Side-chain changes in a minibinder against a Sel1 repeat protein

The starting design is a 94-residue minibinder that lays its second helix, and the loop leading into it, against a Sel1 repeat family protein from a Gammaproteobacteria bacterium. All structures and outcomes here are model predictions, not experimental results.

Target: MIQAVSIMKKTGCTALPAWLLACLLVAAGNASAEKLGTLADGQAAFNAGNYSLSFSLWSALATQGDADAQVFVGLSYDNGWGTQRSAQLAREWYQKAAKKDNTSGQYLLGLHFIQGTSEERAKGLMWLQRAADNGDSAAQEFIKKGKKRGWFKNIKPVTPSVQKKPAPKAVALAQQSSVTDQ

Starting design: QGSATRNDDGSFTVTLPEPFVIDEEGLTKKEIKKLLKKKMKESEADSPDEYIELRNQIRNIVNFLNSFEDESRKFRFEGTAEGIVTVSPLPEEQ

This is the structural model for those sequences.
Amino acid sequence: MIQAVSIMKKTGCTALPAWLLACLLVAAGNASAEKLGTLADGQAAFNAGNYSLSFSLWSALATQGDADAQVFVGLSYDNGWGTQRSAQLAREWYQKAAKKDNTSGQYLLGLHFIQGTSEERAKGLMWLQRAADNGDSAAQEFIKKGKKRGWFKNIKPVTPSVQKKPAPKAVALAQQSSVTDQ
Amino acid sequence: QGSATRNDDGSFTVTLPEPFVIDEEGLTKKEIKKLLKKKMKESEADSPDEYIELRNQIRNIVNFLNSFEDESRKFRFEGTAEGIVTVSPLPEEQ
Repeated sequence: MIQAVSIMKKTGCTALPAWLLACLLVAAGNASAEKLGTLADGQAAFNAGNYSLSFSLWSALATQGDADAQVFVGLSYDNGWGTQRSAQLAREWYQKAAKKDNTSGQYLLGLHFIQGTSEERAKGLMWLQRAADNGDSAAQEFIKKGKKRGWFKNIKPVTPSVQKKPAPKAVALAQQSSVTDQ
Repeated sequence: QGSATRNDDGSFTVTLPEPFVIDEEGLTKKEIKKLLKKKMKESEADSPDEYIELRNQIRNIVNFLNSFEDESRKFRFEGTAEGIVTVSPLPEEQ
């Protein structure tokens, strides 16, 4: 949409064949870009209060594997933004993002499990610790507060075999290339 | 109730699971976000569930503030001992 408006202003698409071909190519490109949309397009719709549009835009990206969009879709299900509220679907989308090392997804998944059954709380703490180890400041504060307040006393320790390692150079490179993973 | 509500006058109200006594006028969204961050840091929540609820309601306030693109926009920021918090955009100044 923005791309097409900018090009049309510059070219003044009025005549064939070269000008029409340019307009048609821009229109085709805009149709393709509009199918994909951006995370920012979803955020703009959300900020304008158009939750139905934001959910639709984020859902399209999320089904294509965008881990940030998967977090936004999960948040939309948790809060009923543009969709019917569903804690189950929110958790499923957070899990998809968390498995791709998205730290916000790991944090939110951890919060979901920590509020669950006693069996789920150990998994919740594991995911929260992974998010904290990956640099999520909200997860770090949650862990710090919980240790100080004694929230975790009755949760069995997470075993090393399921714990994700802290951010080595390889993880930092993966974070830089996460845009290419889309 | 204990949920987040967009009011008819354009203000936004949440109910926190703990007290937040404040009454400030003329704050920017950046200044309100700083106060909310401080509230999270100083929270003495008894359980993870209470802390998560606090975080969720603060996120709702931040989302409301982010719906205003003008960084210079001013707000009134009110909170009570019952945990009822209201953020109200002030009329735009000339």

Binder K41, S43, E44 and A45 make backbone hydrogen bonds to target K145, R149 or W151, and binder D46 pairs with R149. On the second helix, P48, Y51 and I52 cover a patch including target L111, F142 and W151. Further along, binder R55 hydrogen-bonds to target Y107, and binder N63 rests on target F46. Every change is to the binder, and each variant is compared with the parent sequence, the best design so far.

Relative to the parent sequence, A to V at position 45 with N to S at position 63 makes a far poorer predicted binder. The loop's backbone bonds from position 45 to target R149 and W151 fade, and serine leaves target F46. A branched valine may distort the loop, but either loss could be responsible.

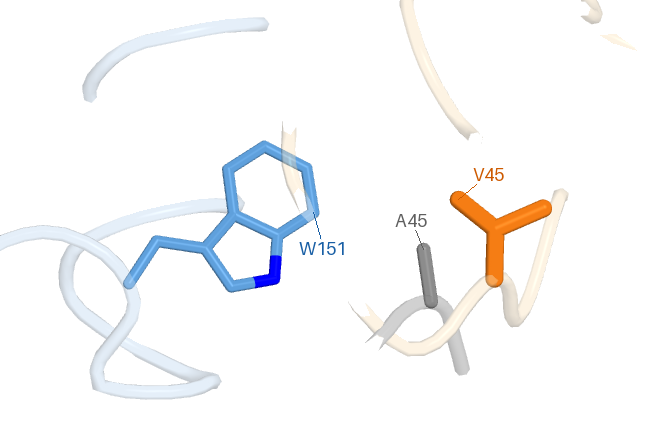
A to V at position 45 beside target W151, with the old side chain gray, the new one orange and the target blue. The close-ups each come from a single predicted structure, whose polar contacts are dashed; the discussion ignores those that don't recur across predictions.

With M to D at position 40 and A to G at position 45, the variant is expected to bind less strongly. D40, on the first helix, gains a backbone bond to target K145 but sits near the like charge of target E141. G45 keeps the bond to target R149 and loses the one to W151. Repulsion and a looser loop are both plausible costs.

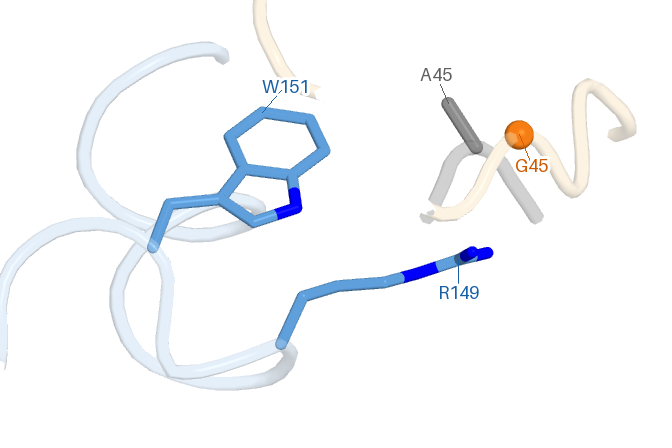
A to G at position 45, with target R149 and W151.

Summed up briefly, the prediction for E to A at position 42 with Y to R at position 51 is much worse. The model cannot place this binder reliably. E42 only grazes target K145, whereas Y51 lies against target F142, K145 and W151, so swapping its ring for a positive charge is the likelier cause.

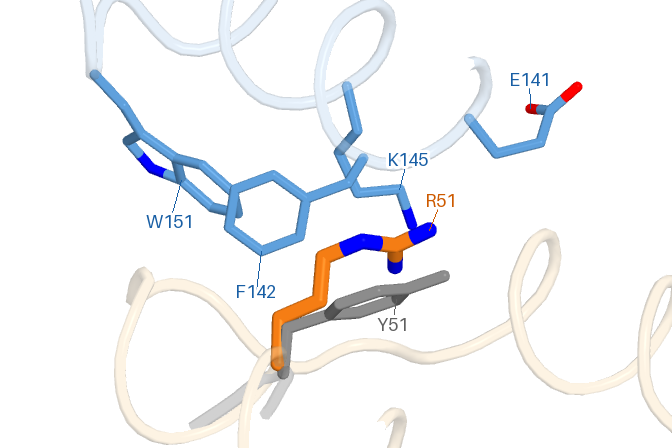
Y to R at position 51, with target E141, F142, K145 and W151.

For R to F at position 6 with S to D at position 47, the computed binding outlook is strongly negative. No dependable binding arrangement emerges. In the parent, R6 on the first strand has no lasting contact and S47 in the loop only brushes target W151, so the contacts do not explain this.

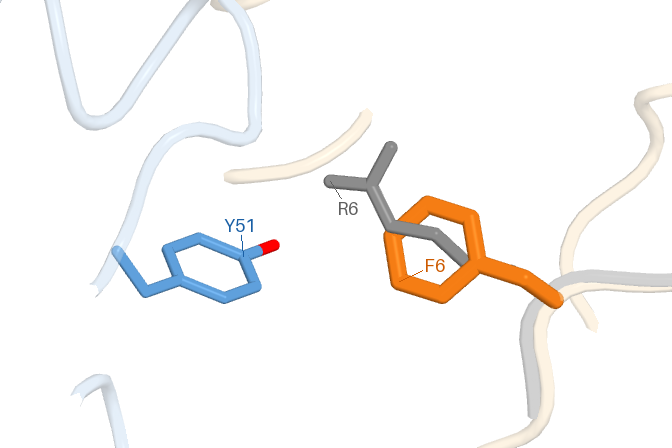
R to F at position 6 near target Y51, with the variant laid onto the earlier pose.

According to the model, M to R at position 40 with S to T at position 47 increases binding. Where methionine hardly reaches the target, arginine forms a salt bridge with target E141, while T47 stays marginal. The binder shifts, letting its R55 also pair with E141. Charge pairing probably helps, though neither change is tested alone. Both enter the parent sequence.

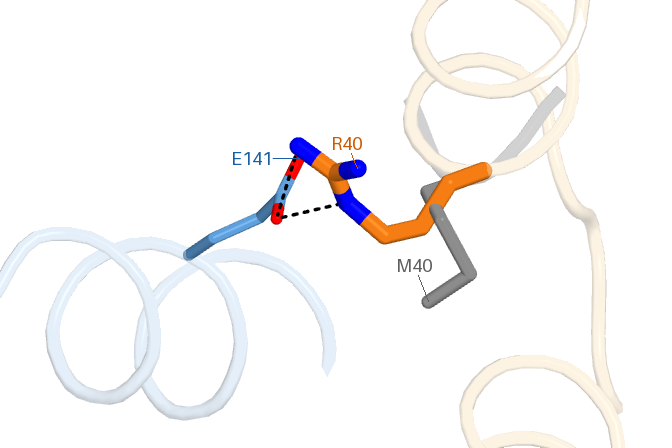
M to R at position 40, with target E141.

The variant with P to R at position 48 and V to F at position 62 is modelled as a severely compromised binder, in a different pose. Proline sits against target I114 and W151. Arginine keeps those neighbours and bonds to the I114 backbone, but approaches target R121, which may repel it. F62 loses valine's faint contact with the target's tail.

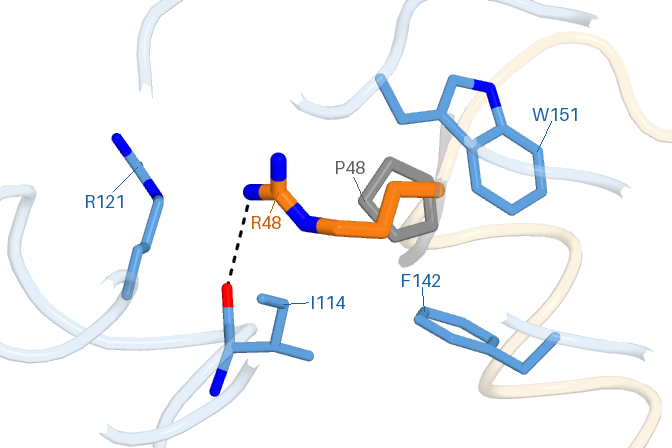
P to R at position 48, with target I114, R121, F142 and W151.

Compared with the parent sequence, E to D at position 42 with R to S at position 55 gives a poorer predicted binder. Serine still hydrogen-bonds to target Y107, but loses the contact with A138 and the salt bridge to E141, suggesting that arginine's reach and charge matter. D42 gives up only a slight touch on target K145.

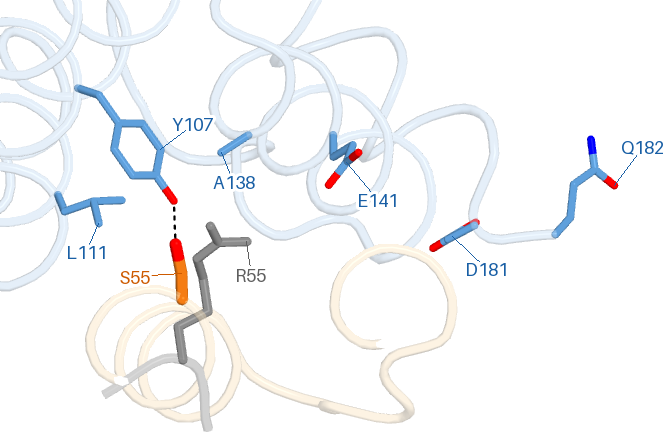
R to S at position 55, with target Y107, A138 and E141.

With S to W at position 43, A to V at position 45 and Y to R at position 51, predicted binding is far weaker. The binder's placement becomes uncertain. In the parent, these positions bond to or lie against target K145, R149 and W151. Bulkier loop residues and the missing ring could each disturb that site.

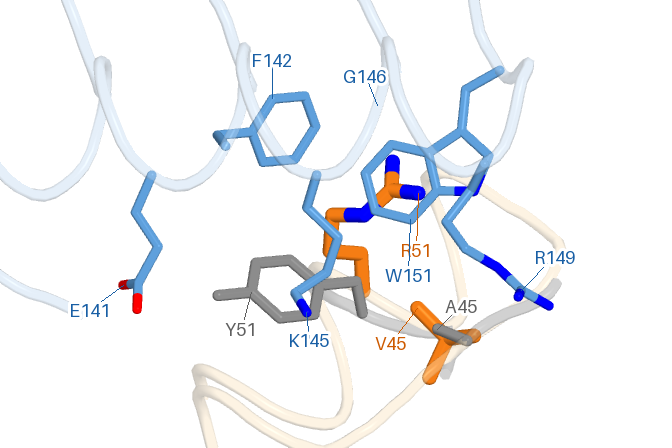
Y to R at position 51 and A to V at position 45, laid onto the earlier pose near target F142, K145, R149 and W151.

The model's short verdict on P to G at position 48 with I to M at position 58 is much worse. It settles on no clear complex. Glycine removes the ring that meets target I114 and W151 and may loosen the start of the helix. I58 hardly contacts the target, though its replacement could affect the fold.

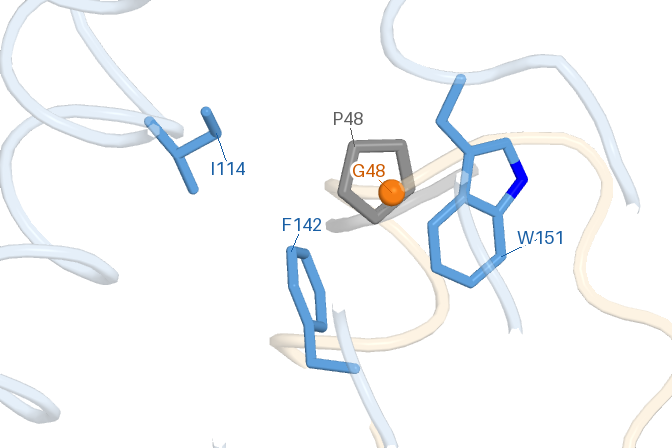
P to G at position 48, with target I114, F142 and W151.

For I to L at position 52 with N to G at position 63, the predicted outlook is strongly negative. Leucine keeps isoleucine's contacts with target L111, Q115 and F142, although the binder shifts and its P48 leaves target I114. Glycine abandons target F46 and tends to destabilize helices, making it the stronger suspect.

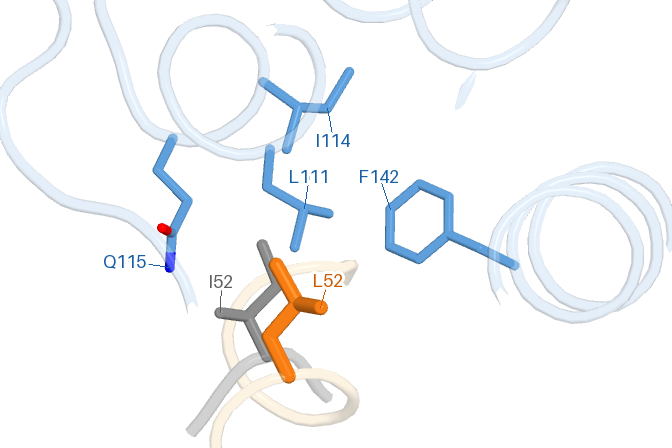
I to L at position 52, with target L111, I114, Q115 and F142.

In the model, I to S at position 52, R to M at position 59 and S to N at position 67 together greatly decrease binding. No trustworthy placement is found. Serine is probably too small and polar for the patch at target L111 and F142, and methionine cannot reproduce R59's hydrogen bond to target N79. S67 only skims target N47 in the parent.

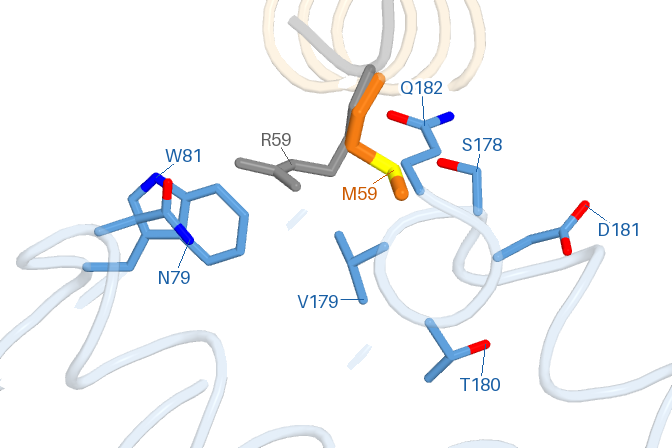
R to M at position 59, laid onto the earlier pose near target N79 and W81.

The variant with Y to W at position 51 and N to D at position 56 is predicted to be a badly compromised binder. Tryptophan still meets target F142, K145 and W151 but loses tyrosine's hydrogen bond to E141. The binder shifts and its N63 leaves target F46. The larger ring may fit poorly, though the added charge at 56, which has no stable contact either way, could also matter.

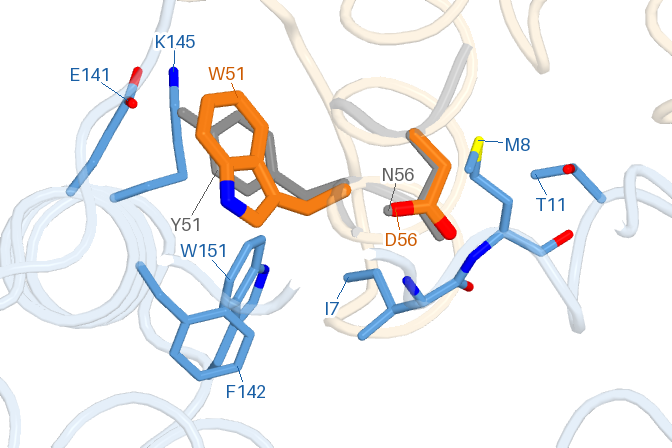
Y to W at position 51 and N to D at position 56, with target E141, F142, K145 and W151 and the old binder laid onto the new pose.

Relative to the parent sequence, K to Q at position 41 with S to T at position 43 makes a poorer predicted binder. The pose shifts, but both positions keep their backbone bonds to target K145, so the contacts leave the decline unexplained.

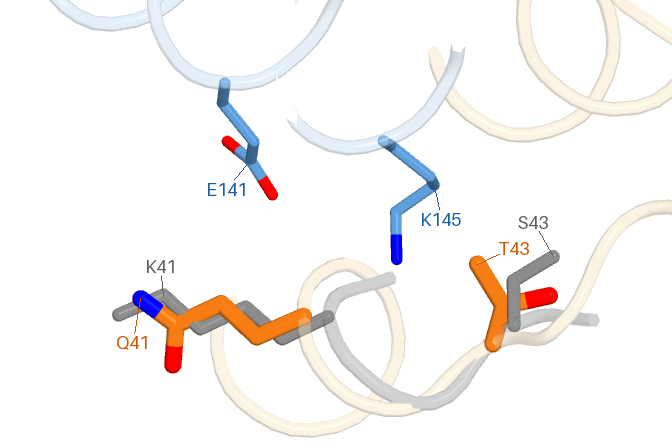
K to Q at position 41 and S to T at position 43, with target E141 and K145.

With K to E at position 30, I to V at position 32 and N to V at position 63, the variant is expected to bind more strongly. Positions 30 and 32, on the first helix, stay off the interface. V63 keeps target F46 and adds W81, and binder I52 gains target I114. A nonpolar side chain plausibly suits these aromatic rings better than an amide, although its effect is not isolated. All three changes are carried forward.

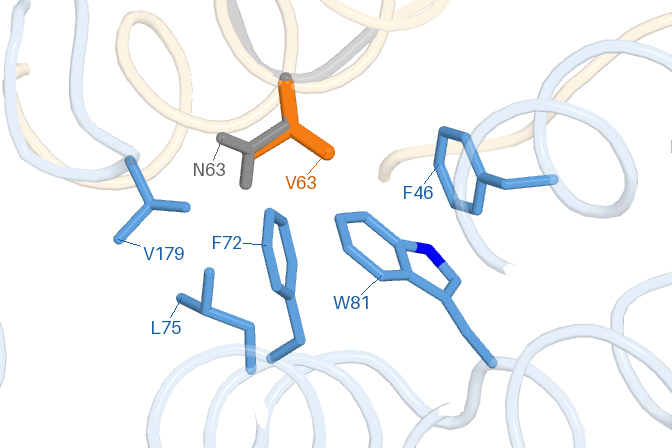
N to V at position 63, with target F46 and W81 and the old binder laid onto the new pose.

In a word, the prediction for E to K at position 69 with E to D at position 82 is better. In the loop after the second helix, E69 only brushes target A40, whereas lysine hydrogen-bonds to target Q43. Position 82 stays out of contact, so the new bond is the likelier explanation. Both changes join the parent sequence.

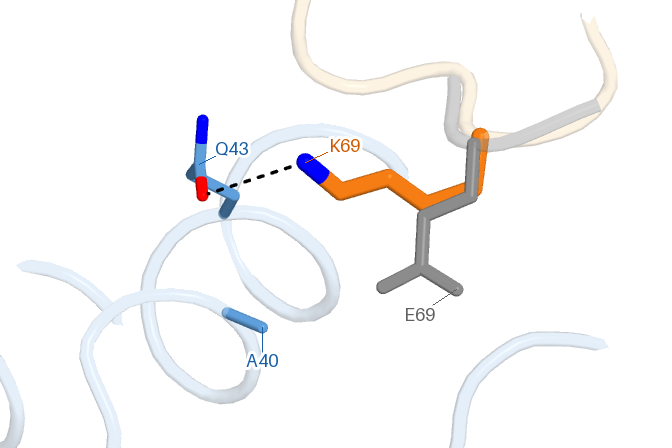
E to K at position 69, with target A40 and Q43.

For R to F at position 55 with S to Q at position 67, the computed outlook is strongly negative. Phenylalanine lies against target Y107 and L111 but forfeits the hydrogen bonds to Y107 and the A138 backbone, and the salt bridge to E141. Q67 loses the bond that serine now makes to target N47. Added nonpolar contact apparently cannot offset these polar losses.

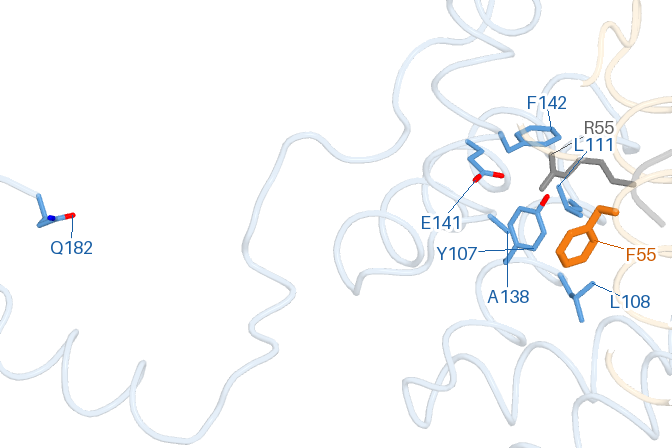
R to F at position 55, with target Y107, L111, A138 and E141.

According to the model, E to F at position 44 with Y to R at position 51 sharply decreases binding. The binder has no well-defined placement. E44 makes only glancing contact with target R149, while Y51 lies against target F142, K145 and W151. Every variant with arginine at 51 ends this way, which implicates it, although it always has companions.

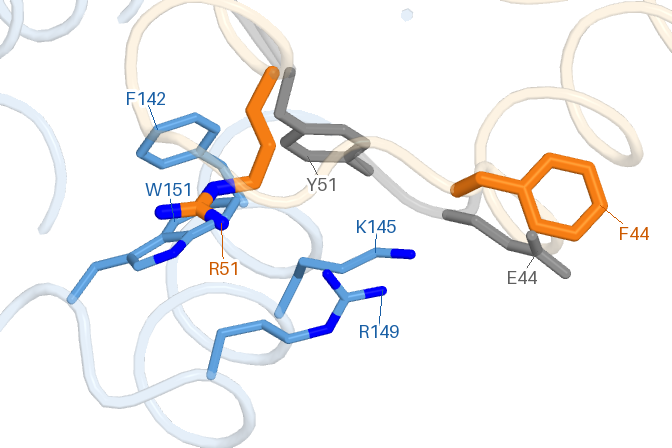
E to F at position 44 and Y to R at position 51, laid onto the earlier pose near target F142, K145, R149 and W151.

The best design overall carries E30, V32, R40, T47, V63, K69 and D82. It is predicted to bind far better than the start, with a confidently modelled interface.

Final design: QGSATRNDDGSFTVTLPEPFVIDEEGLTKEEVKKLLKKKRKESEADTPDEYIELRNQIRNIVVFLNSFKDESRKFRFEGTADGIVTVSPLPEEQ

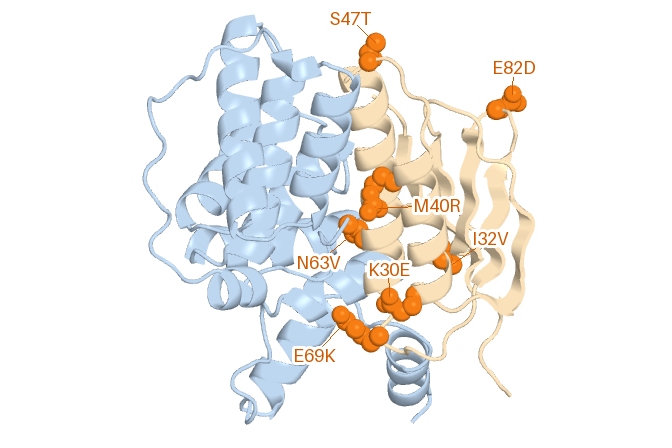
The final complex, with the target pale blue, the binder pale orange and side chains that differ from the start as orange spheres.

The predictions favor a binder that covers the target's nonpolar patches and answers the charge of its E141. Binder P48, Y51 and I52 supply a compact ring, an aromatic ring and a branched nonpolar side chain for target L111, I114, F142 and W151. Arginines at 40 and 55 pair with target E141, and the preferred loop keeps small residues at 43 and 45, with backbone bonds to target K145 and R149. At the far end, the predictions favor valine at 63 against target F46 and W81, serine at 67 for target N47, and lysine at 69 for target Q43.

Since changes always come in groups, the warnings are inferences. The predictions argue against an acid at 40, valine or glycine at 45, arginine or glycine at 48, arginine or tryptophan at 51, losing the arginine at 55, and side chains at 63 too small to reach target F46.